# Mutating a minibinder against a Candida auris Alba-like protein

The target is the DNA/RNA-binding protein Alba-like domain-containing protein from Candida auris, possibly a single domain of it.

Target sequence: MPSGTERLAEILKEENDVFVTESRELYVDVSDALKLPPKMEASLVHVSRNTPSQRLVEKSIKTLNNENGILLTARGNEVKKLVAVIEQIKQQGPKKLRQLNRISIQPSLINPSYNAKHSIPNIQAFYGDEITTTSTEIALTKEIKGHKVYDVPAMSVLLLKSSVEVPYSKFSDWTFQ

Starting binder sequence: MKDKLKLEYLNDGAEALVTYDDYEVLAEFYDLATVFTLRSKKTGKTLMIIVSDDDLTDEDIKEIAEKAIEYIEKLE

Folding the sequences together gives this model.
């Protein structure tokens, strides 16, 4: 049987992959509804953990120099990063961008209250002078509350040049900013 | 040890690989946490650490890898 740590890692990966897939599907739907040329690699920006904000800003501005719109998506703790990236794109990039937002709550098997401060253990201090060979002791991951489903925020942002016509009926679950 | 750790980003930045001696530590960046997996090429022993901190710097990644390596070295 996979350990609790291995099971948690599998859930993390699976949920991440699902969200990436959903982001790609959303991009296809949005680009079709806006009649934009489909350029997913350039015009879909998934805000991933550990990608520097400046790199995301620079990529987005480069895309907007050549395209009329960009979709940015984030889930969980990365939603805050997405908001900051959008602010920087507006400050540094093309002016007169329209912004449409879509916020949702998505299910997760991962407890969002998981405490990050246990993330870098002092192994020697924690276990004293004697360390056992069982790997589970370092992986003092918090229990996955089995079968409980938690609510995790997700956000999608469209940045569009003013020339793009937005069919309101197809964007009713989006808000205009 | 940090000066001797080699850090390389893989898979368009979705992963980071730290190598030192016979050890490899792979960091996989997911939306809700980062998974570090250490493997000893010499012994085949592995260790997994899950970190929920956001936006780990190169130094943070190396520090986590170093701690994992130090732990497994004592077991070998």
């Amino acid at each position: 049987m996979p350990s609790g740590t291995e099971r948690l890692a599998e859930i993390l990966k699976e949920e991440n992959d699902v969200f990436v897939t959903e982001s790609r599907e959303l991009y296809v739907d949005v680009s079709d509804a806006l009649k934009l040329p489909p350029k997913m690699e350039a015009s879909l920006v998934h805000v991933s953990r550990n990608t520097p904000s400046q790199r995301l800003v620079e990529k987005s501005i480069k895309t907007l120099n050549n395209e009329n719109g960009i979709l940015l998506t984030a889930r969980g703790n990365e939603v805050k990063k997405l908001v900051a990236v959008i602010e920087q794109i507006k400050q540094q990039g093309p002016k007169k961008l329209r912004q449409l937002n879509r916020i949702s709550i998505q299910p997760s098997l991962i407890n969002p209250s998981y405490n990050a401060k246990h993330s870098i253990p002092n192994i020697q201090a924690f276990y004293g002078d004697e360390i056992t060979t069982t790997s589970t002791e370092i992986a003092l991951t918090k229990e996955i509350k089995g079968h409980k489903v938690y609510d995790v925020p997700a956000m999608s942002v469209l940045l569009l040049k003013s020339s793009v016509e937005v069919p309101y009926s197809k964007f009713s679950d989006w808000t205009f900013q | 040890m940090k000066d001797k750790l080699k850090l390389e980003y893989l898979n368009d930045g979705a992963e980071a690989l730290v190598t030192y001696d016979d050890y490899e530590v792979l960091a996989e960046f997911y939306d809700l946490a980062t998974v570090f997996t250490l493997r000893s090429k010499k012994t085949g022993k592995t260790l997994m650490i899950i970190v929920s901190d956001d936006d780990l710097t190169d130094e943070d990644i190396k520090e986590i890898a170093e701690k994992a390596i130090e732990y497994i070295e004592k077991l070998e």

All structures here were modelled, and every effect on binding is a prediction rather than a measurement.

1. Mutating binder Ser52 to Arg and Asp53 to Phe was computed to be strongly unfavorable. Both original residues had hydrogen-bonded to target Arg49 through backbone atoms, and Ser52 had also rested against target Tyr114 and Ala116. The variant could not be placed reliably, so neither mutation could be blamed individually. The starting design remained the template.

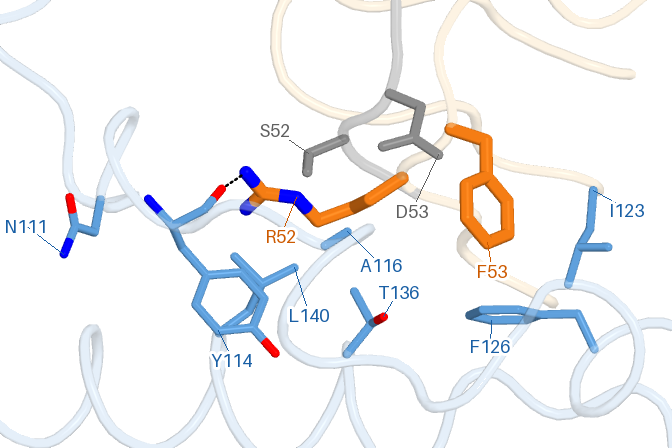
Ser52 to Arg and Asp53 to Phe near target Tyr114, Ala116 and Leu140, with old side chains gray, new ones orange and target residues blue. These views use one predicted model apiece and draw its polar contacts as dashes; the description keeps to bonds found in a majority of the models.

2. With Leu47 to Met and Ile50 to Lys, computed binding went down sharply. Binder Leu47 had made no lasting contact, whereas strand residue Ile50 had lain against Thr5, Leu8, Ala9 and Leu12 on a target helix. Putting a charge on that largely nonpolar surface was the likelier problem, although no dependable pose emerged to confirm it.

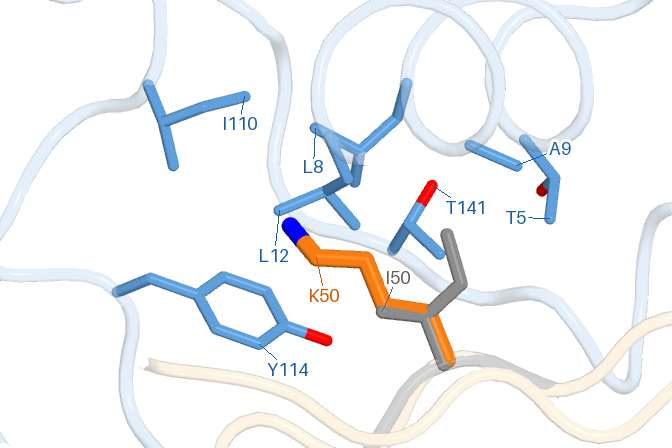
Ile50 to Lys, overlaid on the earlier pose, with target Thr5, Leu8, Ala9 and Leu12.

3. Leu32 to Met alone made the modelled interface deteriorate greatly, leaving no credible pose. This binder loop leucine had touched target Ile110 and Val152 and formed a backbone hydrogen bond with target Arg49. Methionine is also hydrophobic, but unbranched and more flexible, so the site may depend on leucine's shape.

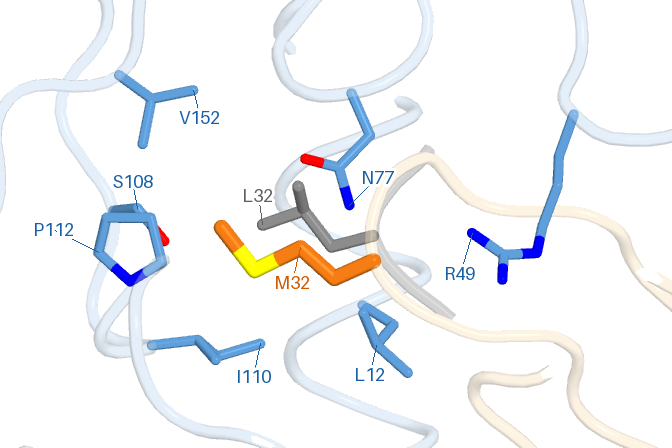
Leu32 to Met among target Arg49, Ile110 and Val152.

4. Combining Asp12 to Gly, Leu32 to Asp, Thr37 to Glu and Ser52 to Tyr was computed to be highly unfavorable. Binder Asp12 and Thr37 had offered little or no contact. The other mutations put a charge in place of Leu32's nonpolar packing and a bulky ring in place of a small serine. Either could have been disruptive, but the pose was too uncertain to tell.

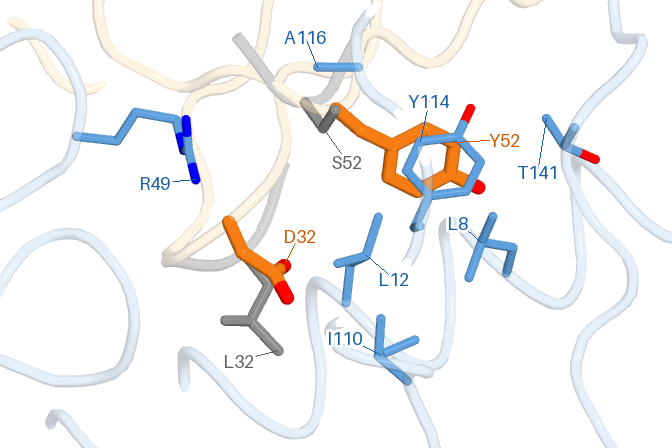
Ser52 to Tyr and Leu32 to Asp, overlaid on the earlier pose, with target Arg49, Ile110 and Tyr114.

5. With Thr34 to Ser, Met48 to Pro, Ile49 to Pro and Asp53 to Phe, the modelled interface improved. The binder shifted, and Phe53 kept the backbone bond to target Arg49 while adding packing against target Leu8, Ile110, Asn115 and Leu140. Ser34 gained a hydrogen bond to target Asn50. Pro49 took over Met48's place by target Glu6 and Ala9, while Pro48 met target Tyr127. Binder Tyr30 and Asp31 lost their backbone bonds to Arg49. The gain belonged to the whole set, which became the template.

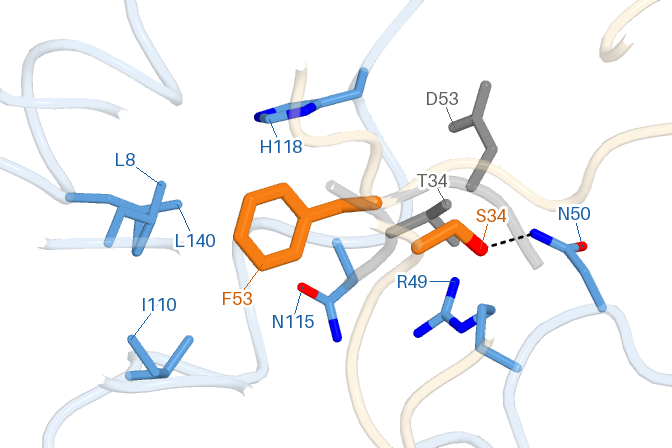
Asp53 to Phe and Thr34 to Ser with target Leu8, Asn50, Ile110 and Leu140.

6. Computed binding went down when Phe53 was mutated to Glu. The glutamate retained the backbone bond to target Arg49 and touched target Tyr114, but gave up the ring's contacts with target Leu8, Ile110, Asn115 and Leu140. This isolated change suggested that the site preferred a large hydrophobic group to an acid, and Phe53 stayed.

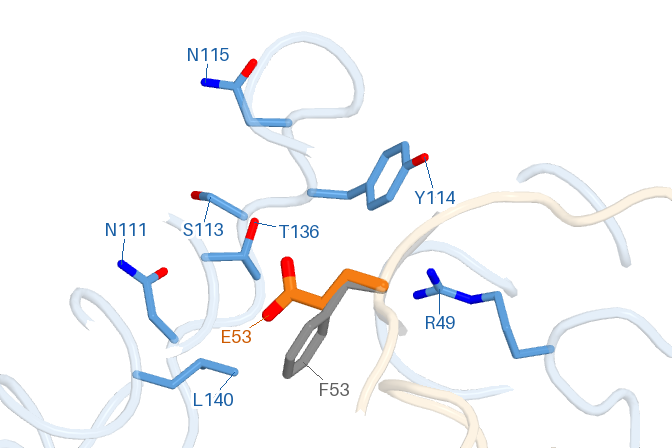
Phe53 to Glu beside target Arg49, Tyr114 and Leu140.

7. The variant carrying Leu32 to Met, Asp55 to Thr, Leu56 to Asp and Lys74 to Trp showed a steep fall in computed binding. Met32 still reached target Ile110 but lost target Arg75 and the backbone bond to Arg49. Thr55 removed a likely repulsion from target Glu78, along with a salt bridge to Arg49, and bonded to target Asn50, which Asp56 now hardly reached. Trp74 met target Tyr127 as binder Leu47 and Pro48 left it. The losses apparently outweighed the gains.

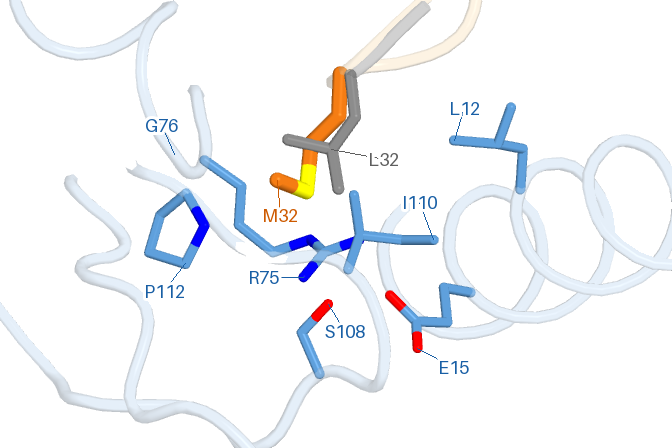
Leu32 to Met near target Arg75 and Ile110.

8. Thr37 to Arg together with Ser52 to Arg was computed to be favorable, and the pair entered the template. Neither strand position had been in steady contact in the preceding template. Arg37 now formed a salt bridge with target Glu6, while Arg52 only grazed target Ser119, making the charge pair the more plausible cause. Arg52 and Phe53, unfavorable together in the first variant, now coexisted, so their effect evidently depended on the surrounding sequence.

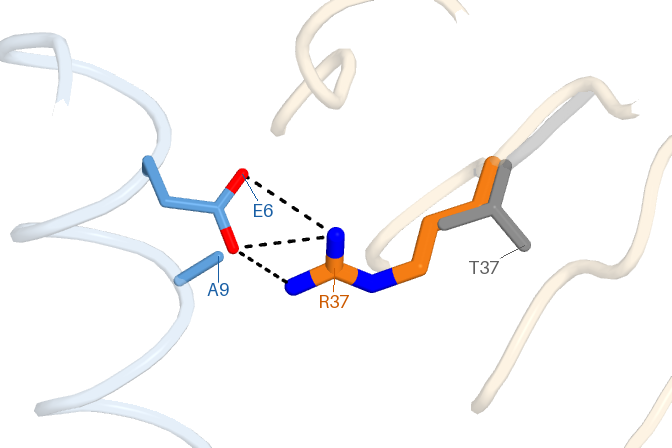
Thr37 to Arg with target Glu6 and Ala9.

9. After Tyr9 to Arg and Ala33 to Thr, the modelled interface deteriorated markedly. Binder Arg9 kept tyrosine's contacts with target Pro52 and Arg55 and added a hydrogen bond to the backbone of target Asn50, but brought a positive charge close to Arg55. Thr33 touched target Leu12 as alanine had, while binder Asp31 lost its hold on target Asn16. Charge repulsion or crowding of the loop might have been responsible.

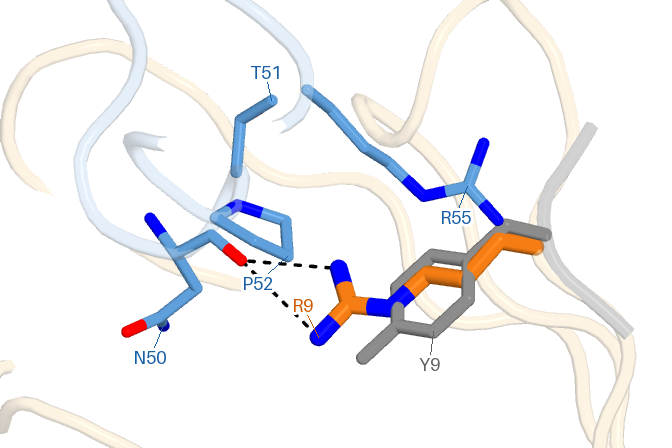
Tyr9 to Arg with target Asn50, Pro52 and Arg55.

10. Ser34 to Pro lowered computed binding. The serine, on a binder strand, had hydrogen-bonded to target Asn50, and proline merely rested against it. Proline has neither a hydroxyl nor a backbone NH and tends to distort strands, which could explain the decline even though binder Leu32 regained its backbone bond to target Arg49.

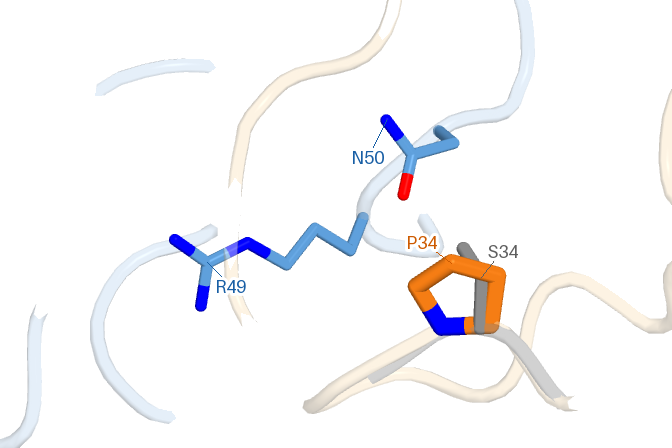
Ser34 to Pro next to target Arg49 and Asn50.

11. Ala33 to Gly raised computed binding and was carried into the template. Alanine had packed against target Leu12, which glycine scarcely brushed, so the benefit was probably indirect. Removing the methyl group may have let the binder loop settle differently. Binder Asp31 recovered its backbone bond to target Arg49, Val51 reached target Ala9 and Asp12 reached target Lys59, although Phe53 lost contact with target Leu8.

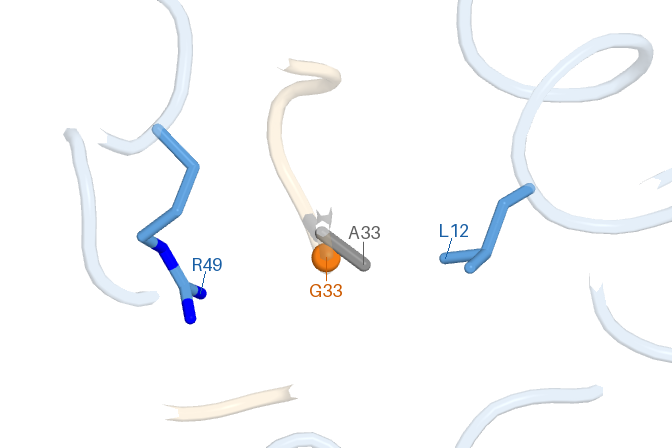
Ala33 to Gly with target Leu12 and Arg49.

12. Tyr30 to Trp with Arg37 to Asn was computed to be very unfavorable. Trp30 preserved tyrosine's packing on target Leu12, Lys13 and Asn16 and its backbone pairing with target Arg49. Asn37, shorter and neutral, lost the salt bridge to target Glu6, and binder Asp31 lost its backbone bond to Arg49. The missing charge pair was an obvious suspect, though the larger ring could also have disturbed the loop.

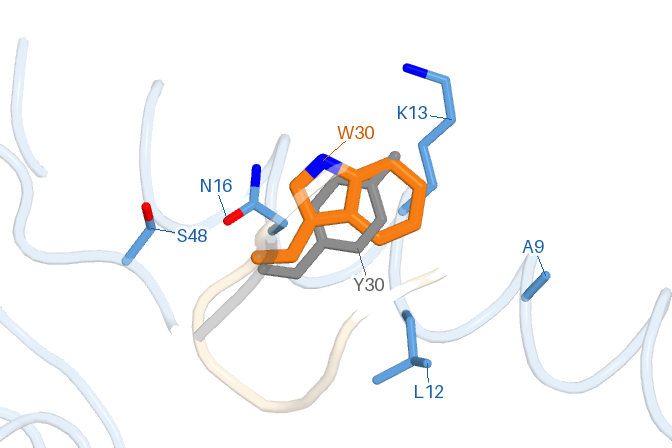
Tyr30 to Trp against target Leu12, Lys13 and Asn16.

13. Computed binding dropped heavily with Asp31 to Ser, Leu32 to Ala, Gly33 to Asn and Leu75 to Phe. Ser31 kept a backbone bond to target Asn16 but lost the one to Arg49 and the salt bridge with target Arg75. Ala32 bonded to Arg49 but no longer reached Arg75 or target Ile110. Asn33 touched target Leu12, and binder position 75 stayed out of contact. Stripping both charge pairing and packing from this loop probably did the damage.

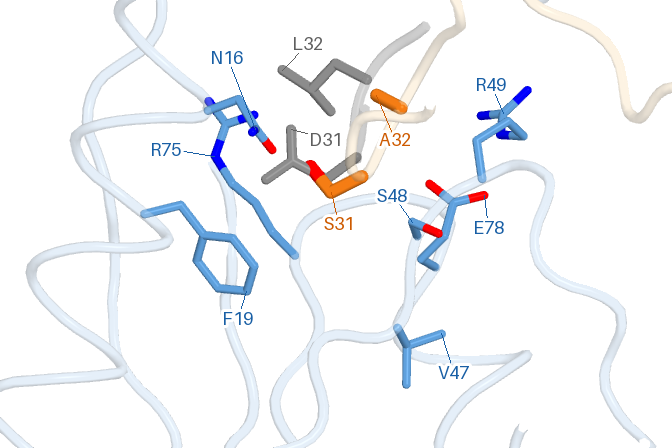
Asp31 to Ser and Leu32 to Ala with target Asn16, Arg49 and Arg75.

14. The modelled interface deteriorated with Leu47 to Val, Ile50 to Arg, Ile64 to Leu and Tyr71 to Val. Binder Ile50, by now only skimming target Thr5, gave way to an arginine that paired with target Glu137 and bonded to the backbone of target Thr132. Leu64 reached target Phe126. However, both valines lost the packing that Leu47 and Tyr71 had made on target Phe126 and Tyr127, and binder Ser34 lost its bond to target Asn50. The new contacts seemingly could not compensate.

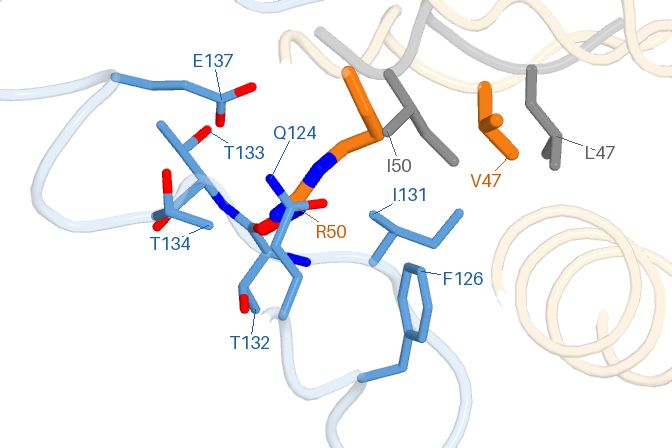
Ile50 to Arg and Leu47 to Val with target Phe126, Thr132 and Glu137.

15. Tyr20 to Asp with Val51 to Ile left computed binding essentially unchanged, and the template was retained. Binder position 20 had no stable contact in either form. Ile51 kept valine's packing on target Leu8 and Ala9 and extended it to Thr5, suggesting room for an extra carbon but no evident reward.

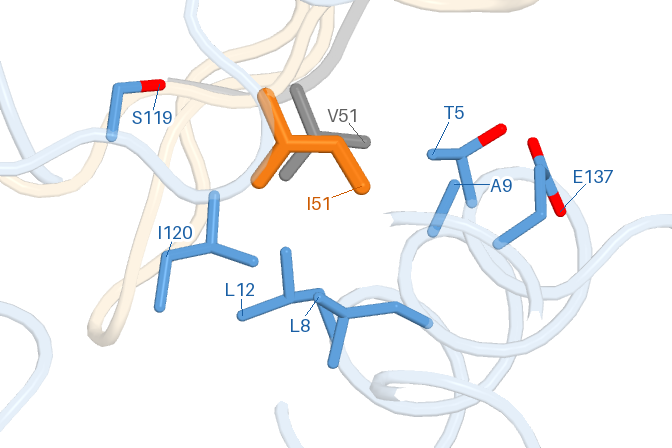
Val51 to Ile against target Thr5, Leu8 and Ala9.

The best design was variant 11, with a confidently modelled interface and predicted binding far above that of the start. It carried Ala33 to Gly, Thr34 to Ser, Thr37 to Arg, Met48 to Pro, Ile49 to Pro, Ser52 to Arg and Asp53 to Phe.

Final binder sequence: MKDKLKLEYLNDGAEALVTYDDYEVLAEFYDLGSVFRLRSKKTGKTLPPIVRFDDLTDEDIKEIAEKAIEYIEKLE

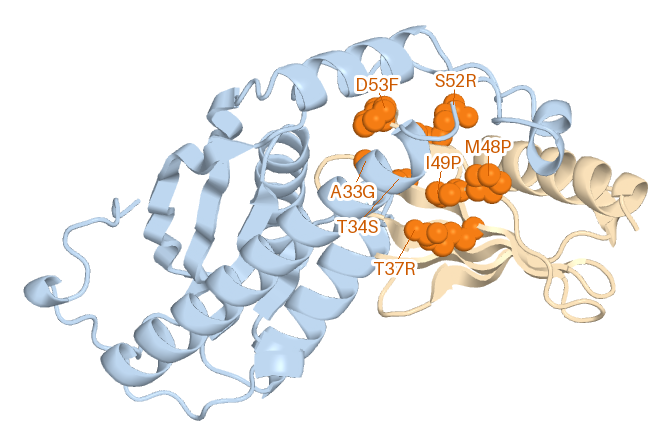
The final complex, with the target pale blue, the binder pale orange and side chains that differ from the start as orange spheres.

The predictions favored a binder that held the target's Arg49–Asn50 loop with hydrogen bonds, through backbone bonds involving binder Tyr30, Asp31, Phe53 and Leu56 and a small polar Ser34. Single mutations gave the clearest preferences: leucine over methionine at 32 beside target Ile110, glycine over alanine at 33, serine over proline at 34, and phenylalanine over glutamate at 53 near target Leu140.

With less direct evidence, they favored complementary charges, binder Asp31 for target Arg75 and Arg37 for target Glu6. Pro49 and Val or Ile at 51 suited the target helix around Ala9, Tyr9 lay against target Pro52 and Arg55, and the larger Leu47 and Tyr71 covered target Phe126 and Tyr127. The predictions argued against enlarging residue 33, shrinking the hydrophobic anchors or replacing them with charges, and trading established packing for a new polar contact.